# Refining a minibinder against an archaeal serine dehydratase domain

The starting design was a 93-residue minibinder with three helices. Its target was a serine dehydratase beta chain domain-containing protein from a Candidatus Diapherotrites archaeon, possibly represented here by a single domain.

Target sequence: MEPSKISVFDIIGPVMVGPSSSHTAGAVRIGNEFSKVLCGRLERVEITLFNSFADTGTGHGTRTAIVAGILGLSTEDEKIRGAIDFAAQAGVHIAFHNAYDPDRHPNSALIYAQTTLGTFCGFGESVGGGMINFRQIRTEAELIETFA

Starting binder sequence: SDELIKKIDKVEAKIKRIWAEFLAILKQLKKLKKGPGGKDSPEFIAAKARALAVAAELRKNWAKERDLDKELMANSDGWSKGSLQARARRAQQ

Co-folded model of the target and the binder:
Amino acid sequence: MEPSKISVFDIIGPVMVGPSSSHTAGAVRIGNEFSKVLCGRLERVEITLFNSFADTGTGHGTRTAIVAGILGLSTEDEKIRGAIDFAAQAGVHIAFHNAYDPDRHPNSALIYAQTTLGTFCGFGESVGGGMINFRQIRTEAELIETFA
Amino acid sequence: SDELIKKIDKVEAKIKRIWAEFLAILKQLKKLKKGPGGKDSPEFIAAKARALAVAAELRKNWAKERDLDKELMANSDGWSKGSLQARARRAQQ
Repeated sequence: MEPSKISVFDIIGPVMVGPSSSHTAGAVRIGNEFSKVLCGRLERVEITLFNSFADTGTGHGTRTAIVAGILGLSTEDEKIRGAIDFAAQAGVHIAFHNAYDPDRHPNSALIYAQTTLGTFCGFGESVGGGMINFRQIRTEAELIETFA
Repeated sequence: SDELIKKIDKVEAKIKRIWAEFLAILKQLKKLKKGPGGKDSPEFIAAKARALAVAAELRKNWAKERDLDKELMANSDGWSKGSLQARARRAQQ
């Protein structure tokens, strides 16, 4: 292994069989779309889960799936369930927030991140059948207008 | 050190309160938008300005915690990574 290029995947190792379900596939895909708009080295991410995504101990699976997606893991990657630990090992600070707003899709998440190059924000909805809606939010004024 | 960890924990608690305040203001803006004057009402304009200020305060506290995390890491061999893992696990619950 080249010591000058170590990625999270090099730390995690080879792909192994792990839990994957249809209800978490959308959460992983929301994270995957967010990872595409990130620039720089991820340092911190705040994830706000709305409604059903925020509910219950089952929200644990959703939290882990979104982080796995942000790290670039595929929906079928066996390393998904360790994703929060893997992010922390890579030096990424992760925080979760819950919100309840009946005007939001039951399965929606706001992702707000800091990297070495700035801040990045995205909003995603898991709309069933593994399908998602996702968009980048580019300013705090846009964020406020989106959620007001 | 234990002192730095306590400072980081205090900043994390503050970040949670700021985020809750931000979301509460967004609910307030939603209600005001439907009321008299809509987005042009003085109440809506003031609440929007407050939401922007609260968002800026959030980023200020992010930066504060990031600096404390860097200080902790500079003073120990990977101690900051263990602290990040512990905080991530607590937040998960």

All structures and changes in binding were computational predictions, and none was confirmed by measurement.

The binder's first two helices lay across the target's strands and its last helix. Binder Trp19 and Trp62 rested on the strands, sharing target Tyr112, while binder Phe22, Leu26, Ala51 and Leu52 gathered around target Ile144. Salt bridges flanked these contacts, and the binder's third helix reached toward target Ile84, Ala88 and His93.

Each step applied one or two substitutions to the baseline, meaning the best design up to that point.

## Step 1: E65L and Q92N

Binder Glu65 formed a salt bridge with target Arg44 and a hydrogen bond with His93. Binder Gln92 lay against target His60 and Ile84, with a backbone hydrogen bond to Arg63. In the predictions, E65L with Q92N appeared to be neutral, so the baseline stood.

Leu65 packed against target Arg44 and made a backbone hydrogen bond to it. Asn92 kept the Arg63 bond and touched target Ile84 and Phe96. The new packing may have offset the lost polar contacts.

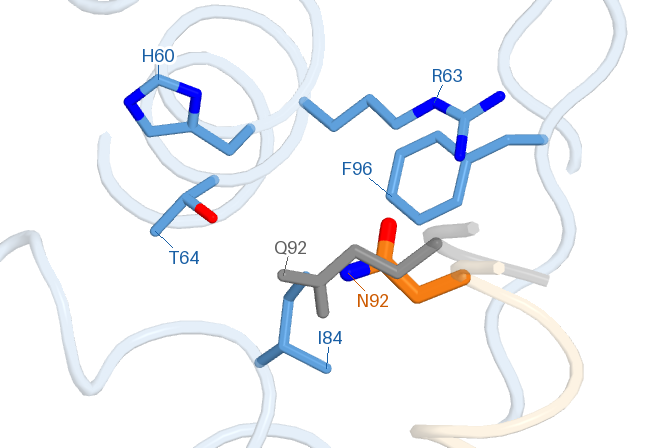
Q92N beside target His60, Arg63, Ile84 and Phe96, with the old side chain gray, the new one orange and target residues blue. Each close-up shows one of several predicted models, with close polar atoms joined by dashes; the text counts only contacts that most of the models share.

## Step 2: K16R

Binder Lys16, in the first helix, only grazed target Phe96. Introducing K16R greatly increased predicted affinity, and this variant became the baseline.

Arg16 itself merely brushed target Ala95 and Phe96. Elsewhere, binder Ile15, Arg59 and Glu65 gained packing against target Arg44, Thr119 and His93, respectively, while other contacts lapsed. Arginine may have settled the helix against the strands, but its own contacts did not explain so large a gain.

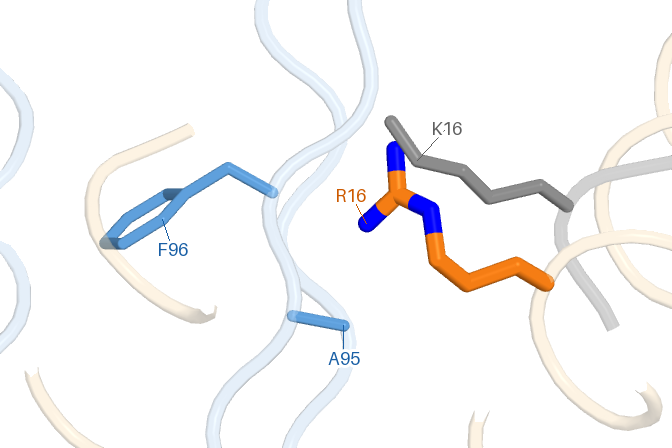
K16R beside target Ala95 and Phe96.

## Step 3: W19L and A51Y

Binder Trp19 packed against target Glu46, His97 and Tyr112 and hydrogen-bonded to Thr48 and His97. Binder Ala51 touched target Ile144. Swapping in W19L and A51Y gave a far weaker predicted binder, and both were discarded.

No reliable bound arrangement emerged. Leucine lacks tryptophan's broad ring and hydrogen-bond donor, while tyrosine may have overfilled the space beside Ile144. Either could have been responsible.

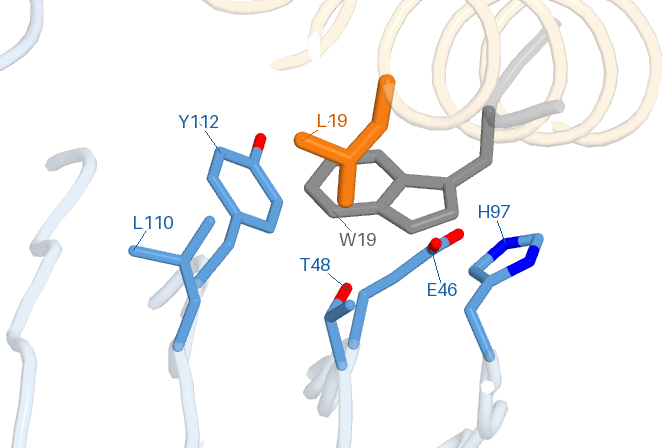
W19L among target Glu46, Thr48, His97, Leu110 and Tyr112.

## Step 4: R66L and K70R

Binder Arg66, in the second helix, formed a salt bridge with target Glu43, while binder Lys70 had no lasting partner. With R66L and K70R, predicted binding went down sharply, and the baseline was retained.

Leu66 packed against target Glu43 and Gln114, and Arg70 took over the salt bridge. However, binder Glu12 and Ile15 lost their contacts with target Arg44. Supplying the charge one helical turn away apparently did not preserve the surrounding fit.

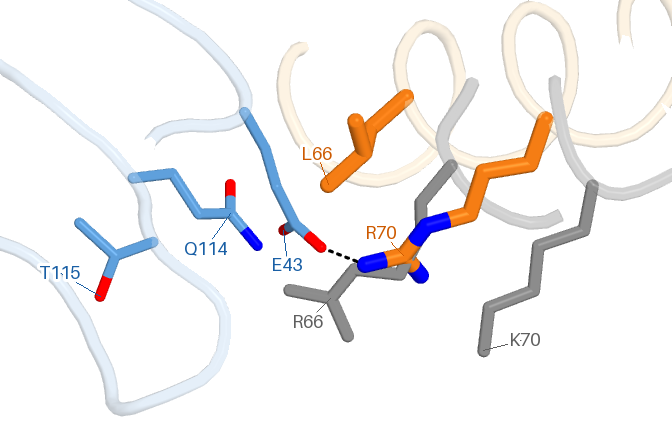
R66L and K70R near target Glu43, Gln114 and Thr115.

## Step 5: I15F and L52V

Binder Ile15 leaned on target Arg44, and binder Leu52 on target Glu140 and Ile144. According to the models, I15F with L52V severely compromised binding, so neither was kept.

The complex could not be placed with confidence. Phenylalanine may have crowded Arg44, or the shorter valine, which also suits helices less well, may have loosened the packing at Ile144.

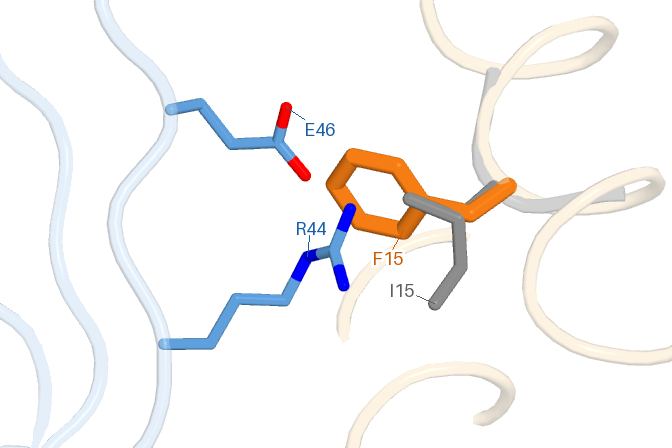
I15F near target Arg44 and Glu46, with the variant superimposed on the earlier design's pose.

## Step 6: A55L and A88V

Binder Ala55 touched target Glu140, while binder Ala88, in the third helix, skimmed target Ile84, Asp85 and Ala88. Introducing A55L and A88V increased the computed affinity, and both entered the baseline.

Leu55 reached target Ile144 as well as Glu140, and binder Leu26 regained a contact with target Phe147. Val88 remained peripheral. Fuller packing around the hydrophobic Ile144 was the likeliest explanation, although neither substitution was tested alone.

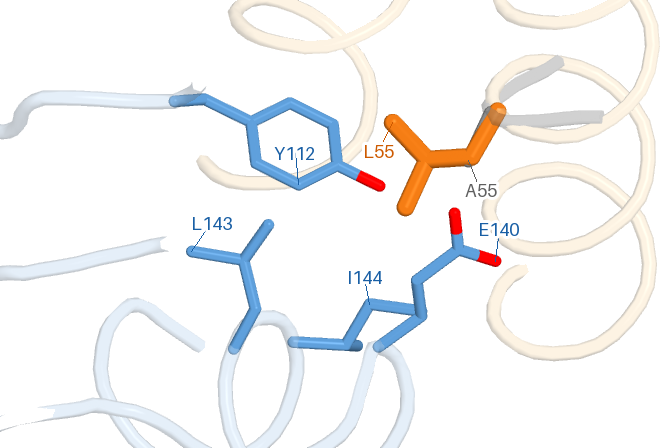
A55L among target Tyr112, Glu140, Leu143 and Ile144.

## Step 7: E65D

Binder Glu65 paired with target Arg44 and both packed against and hydrogen-bonded to His93. With E65D swapped in, the design was predicted to bind much like the baseline, which stayed in place.

The shorter Asp65 kept the salt bridge but lost His93, suggesting that glutamate's contacts with that histidine contributed little.

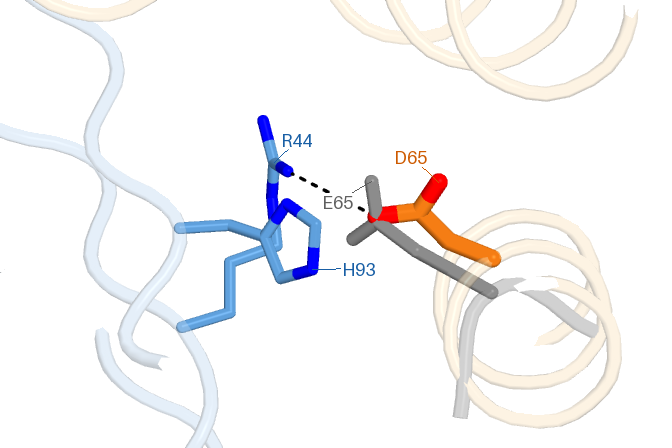
E65D beside target Arg44 and His93.

## Step 8: R66L

Besides its salt bridge with target Glu43, binder Arg66 now donated a hydrogen bond to the backbone of target Thr115. Predicted binding fell with R66L alone, and arginine was retained.

Leu66 made only glancing contact with Glu43. Unlike step 4, this isolated the position: the loss probably arose because leucine could neither complement the acid nor donate a side-chain hydrogen bond.

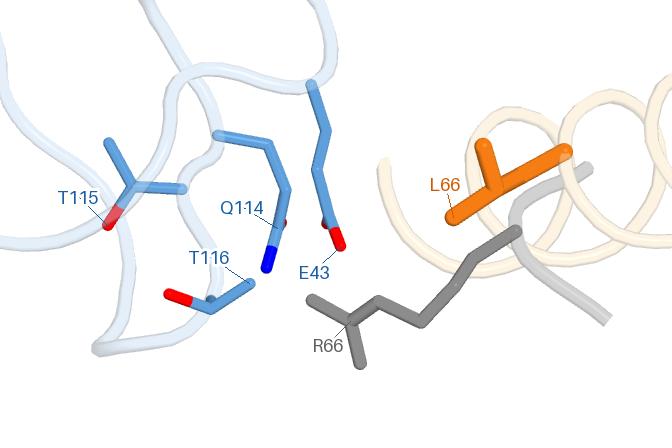
R66L near target Glu43, Gln114, Thr115 and Thr116.

## Step 9: E65L and A91M

Binder Glu65 still engaged target Arg44 and His93, whereas binder Ala91 scarcely reached target Ile84, Ile94 and Phe96. In the calculations, E65L with A91M appeared to boost binding, and the pair was carried forward.

Leu65 packed against His93, and Met91 extended across target Ile84, Ala87, Ala88, His93 and Ile94. A long, flexible, nonpolar side chain plausibly suited this largely hydrophobic patch between helix and strand. The neutral result involving E65L in step 1 pointed toward methionine as the source, without isolating it.

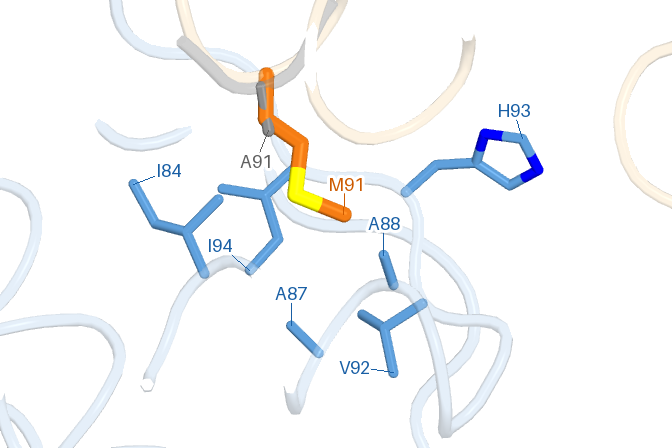
A91M among target Ile84, Ala87, Ala88, His93 and Ile94.

## Step 10: K33L and R66K

Binder Lys33 hydrogen-bonded to the backbone of the target's terminal Ala148, and binder Arg66 held target Glu43 and Thr115. Introducing K33L and R66K greatly decreased predicted affinity, leaving the baseline unchanged.

The models gave no dependable binding pose. Leucine removed a hydrogen-bond donor, while lysine kept arginine's charge but lacked its forked group, which can engage several partners at once. The blame could not be divided.

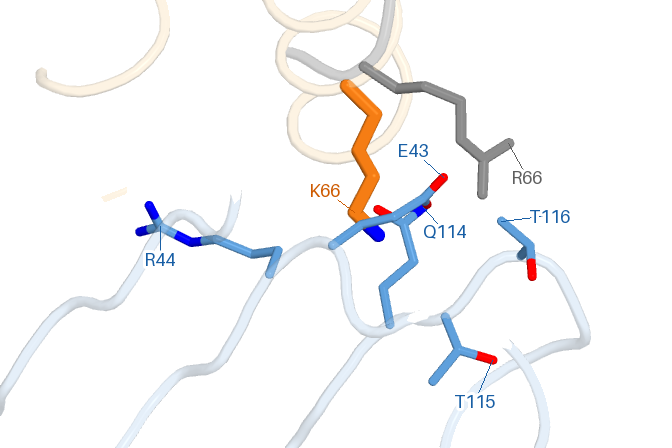
R66K near target Glu43, Gln114 and Thr115, with the variant superimposed on the earlier design's pose.

## Step 11: K30N and R90N

Binder Lys30 formed salt bridges with target Asp101 and Asp103, despite the nearby positive Arg104. Binder Arg90 lightly touched target His93 and Ile94. Swapping in K30N and R90N produced a much weaker binder in the models, and both were dropped.

Asn30 managed a hydrogen bond to Asp103 and still touched target Ala148, while Asn90 had no stable contact. Losing the charge facing the acidic loop probably mattered, though asparagine's poor helix propensity could have hurt at either position.

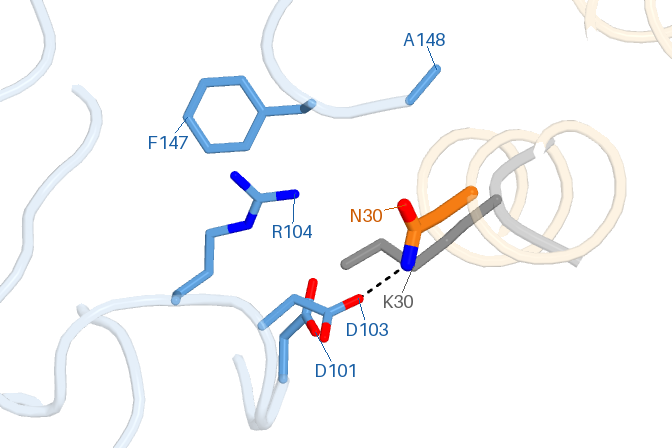
K30N near target Asp101, Asp103, Arg104 and Ala148.

## Step 12: E12F and D69E

Binder Glu12 formed a salt bridge with target Arg44, and binder Asp69 hydrogen-bonded to target His93. Modelled binding went down with E12F and D69E, so the baseline held.

Glu69 preserved the bond, and Phe12 also packed against His93. The binder shifted, however, and its Trp62, Arg66 and Arg87 lost hydrogen bonds. Extra bulk around the histidine, or the missing salt bridge, may have displaced it.

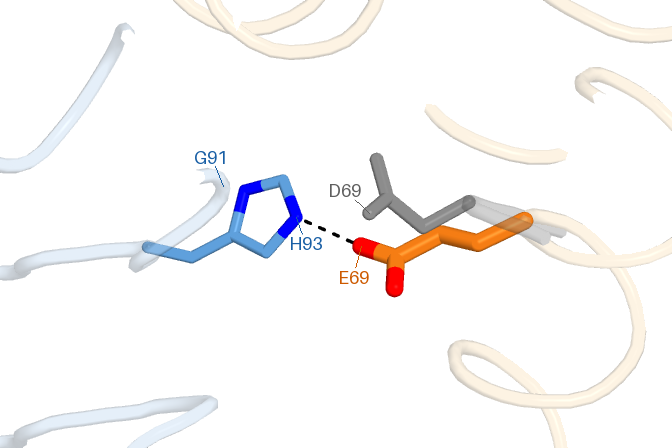
D69E beside target Gly91 and His93.

## Step 13: R59Q and R87A

Binder Arg59 paired with target Glu140. Binder Arg87 lay along target Ala88, Gly91 and His93, hydrogen-bonding to the latter two. By the predictions, R59Q with R87A appeared to make little difference, and neither was adopted.

Gln59 hydrogen-bonded to target Tyr112 and Glu140, binder Leu55 gained contact with Tyr112, and Ala87 barely reached the target. Either these arginines were dispensable or gains near Tyr112 balanced the losses.

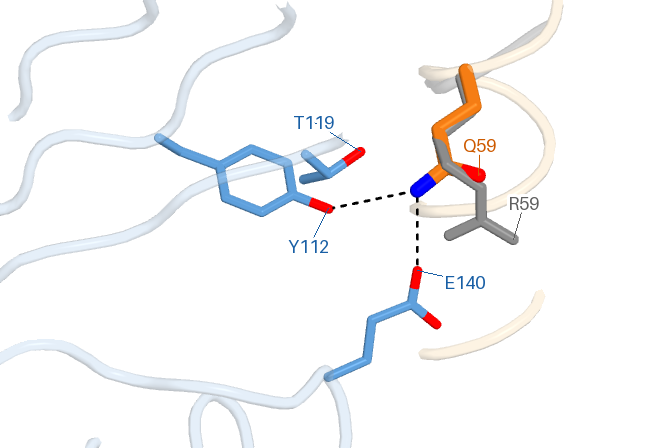
R59Q near target Tyr112, Thr119 and Glu140.

## Step 14: L84I

Binder Leu84, in the third helix, sat loosely beside target Ala88 and Gln89. Introducing L84I raised predicted affinity, and it joined the baseline.

The binder's new Ile84 packed against both residues, and binder Arg87 traded its hydrogen bond with target His93 for one with the backbone of target Ala88. Since leucine and isoleucine are the same size, the gain probably came from shape, with branching nearer the backbone fitting this helical surface better.

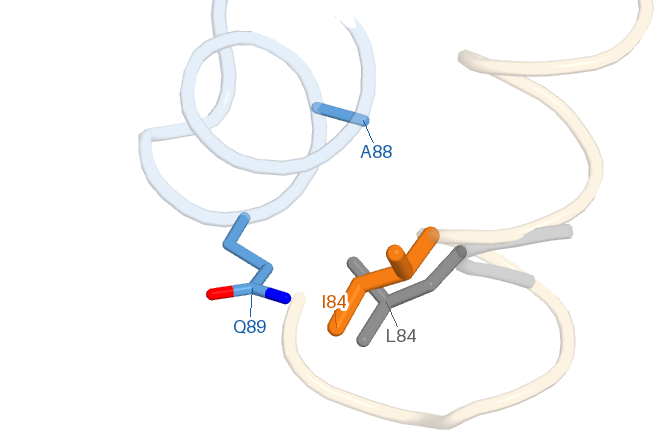
L84I beside target Ala88 and Gln89.

## Step 15: L52I and L65D

Binder Leu52 packed against target Ile144, and binder Leu65 against target Arg44 and His93. Swapping in L52I and L65D yielded a weaker predicted binder, so both leucines stayed.

Ile52 only brushed Ile144, while Asp65 exchanged packing for a salt bridge with Arg44. Aspartate had matched glutamate in step 7, which cast some suspicion on the looser fit at position 52, although leucine may simply have been preferable at 65.

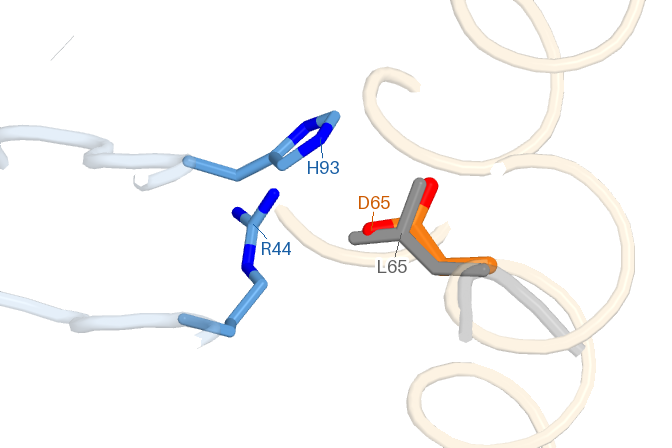
L65D beside target Arg44 and His93.

## Step 16: K27Q and W79G

Binder Lys27 made slight contact with target Tyr100, and binder Trp79, in a loop, rested on target Ala90. Predicted binding stayed about level with K27Q and W79G, and the baseline was kept.

Gln27 grazed target Asp101, and Gly79 lost touch with the target. Even a tryptophan appeared expendable when it made only a small contact at the rim.

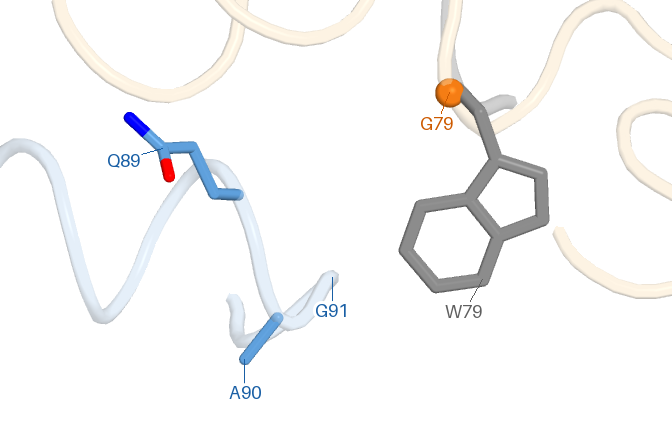
W79G near target Gln89, Ala90 and Gly91.

## The resulting design

The best design came from step 14 and carried K16R, A55L, E65L, L84I, A88V and A91M. It was predicted to bind far better than the starting design, with a confidently modelled interface.

Final binder sequence: SDELIKKIDKVEAKIRRIWAEFLAILKQLKKLKKGPGGKDSPEFIAAKARALAVLAELRKNWAKLRDLDKELMANSDGWSKGSIQARVRRMQQ

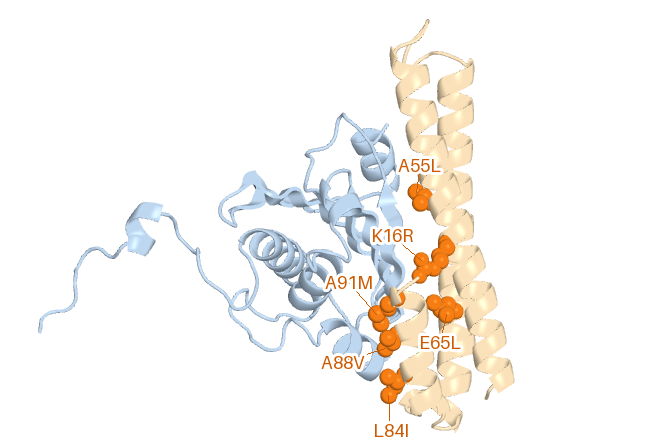
The final complex, with the target pale blue, the binder pale orange and side chains that differ from the start as orange spheres.

## What this target wants from a binder

The predictions favored broad, well-fitted packing on the target's strands and helices. Binder Trp19 and Trp62 covered the strands around target Glu46 and Tyr112, although Trp62 was never varied. Target Ile144 was best served by binder Leu52 and Leu55 alongside Phe22, Leu26 and a small Ala51. On the binder's third helix, the favored design placed isoleucine at 84 and methionine at 91 against the patch around target Ala88.

Among charged binder residues, the models preferred Arg66 facing target Glu43, and Arg16 over lysine beside target Ala95 and Phe96. Paired substitutions also supported keeping binder Lys30 at the acidic loop, Lys33 at the target's terminus and Glu12 near target Arg44. Binder positions 27, 59, 65, 79, 87 and 92 appeared more tolerant.

The predictions argued against leucine at binder position 66. More tentatively, because these changes came in pairs, they disfavored shrinking binder Trp19, placing aromatic rings at 12, 15 or 51, using valine or isoleucine at 52, and removing the positive charge at 30 or 33.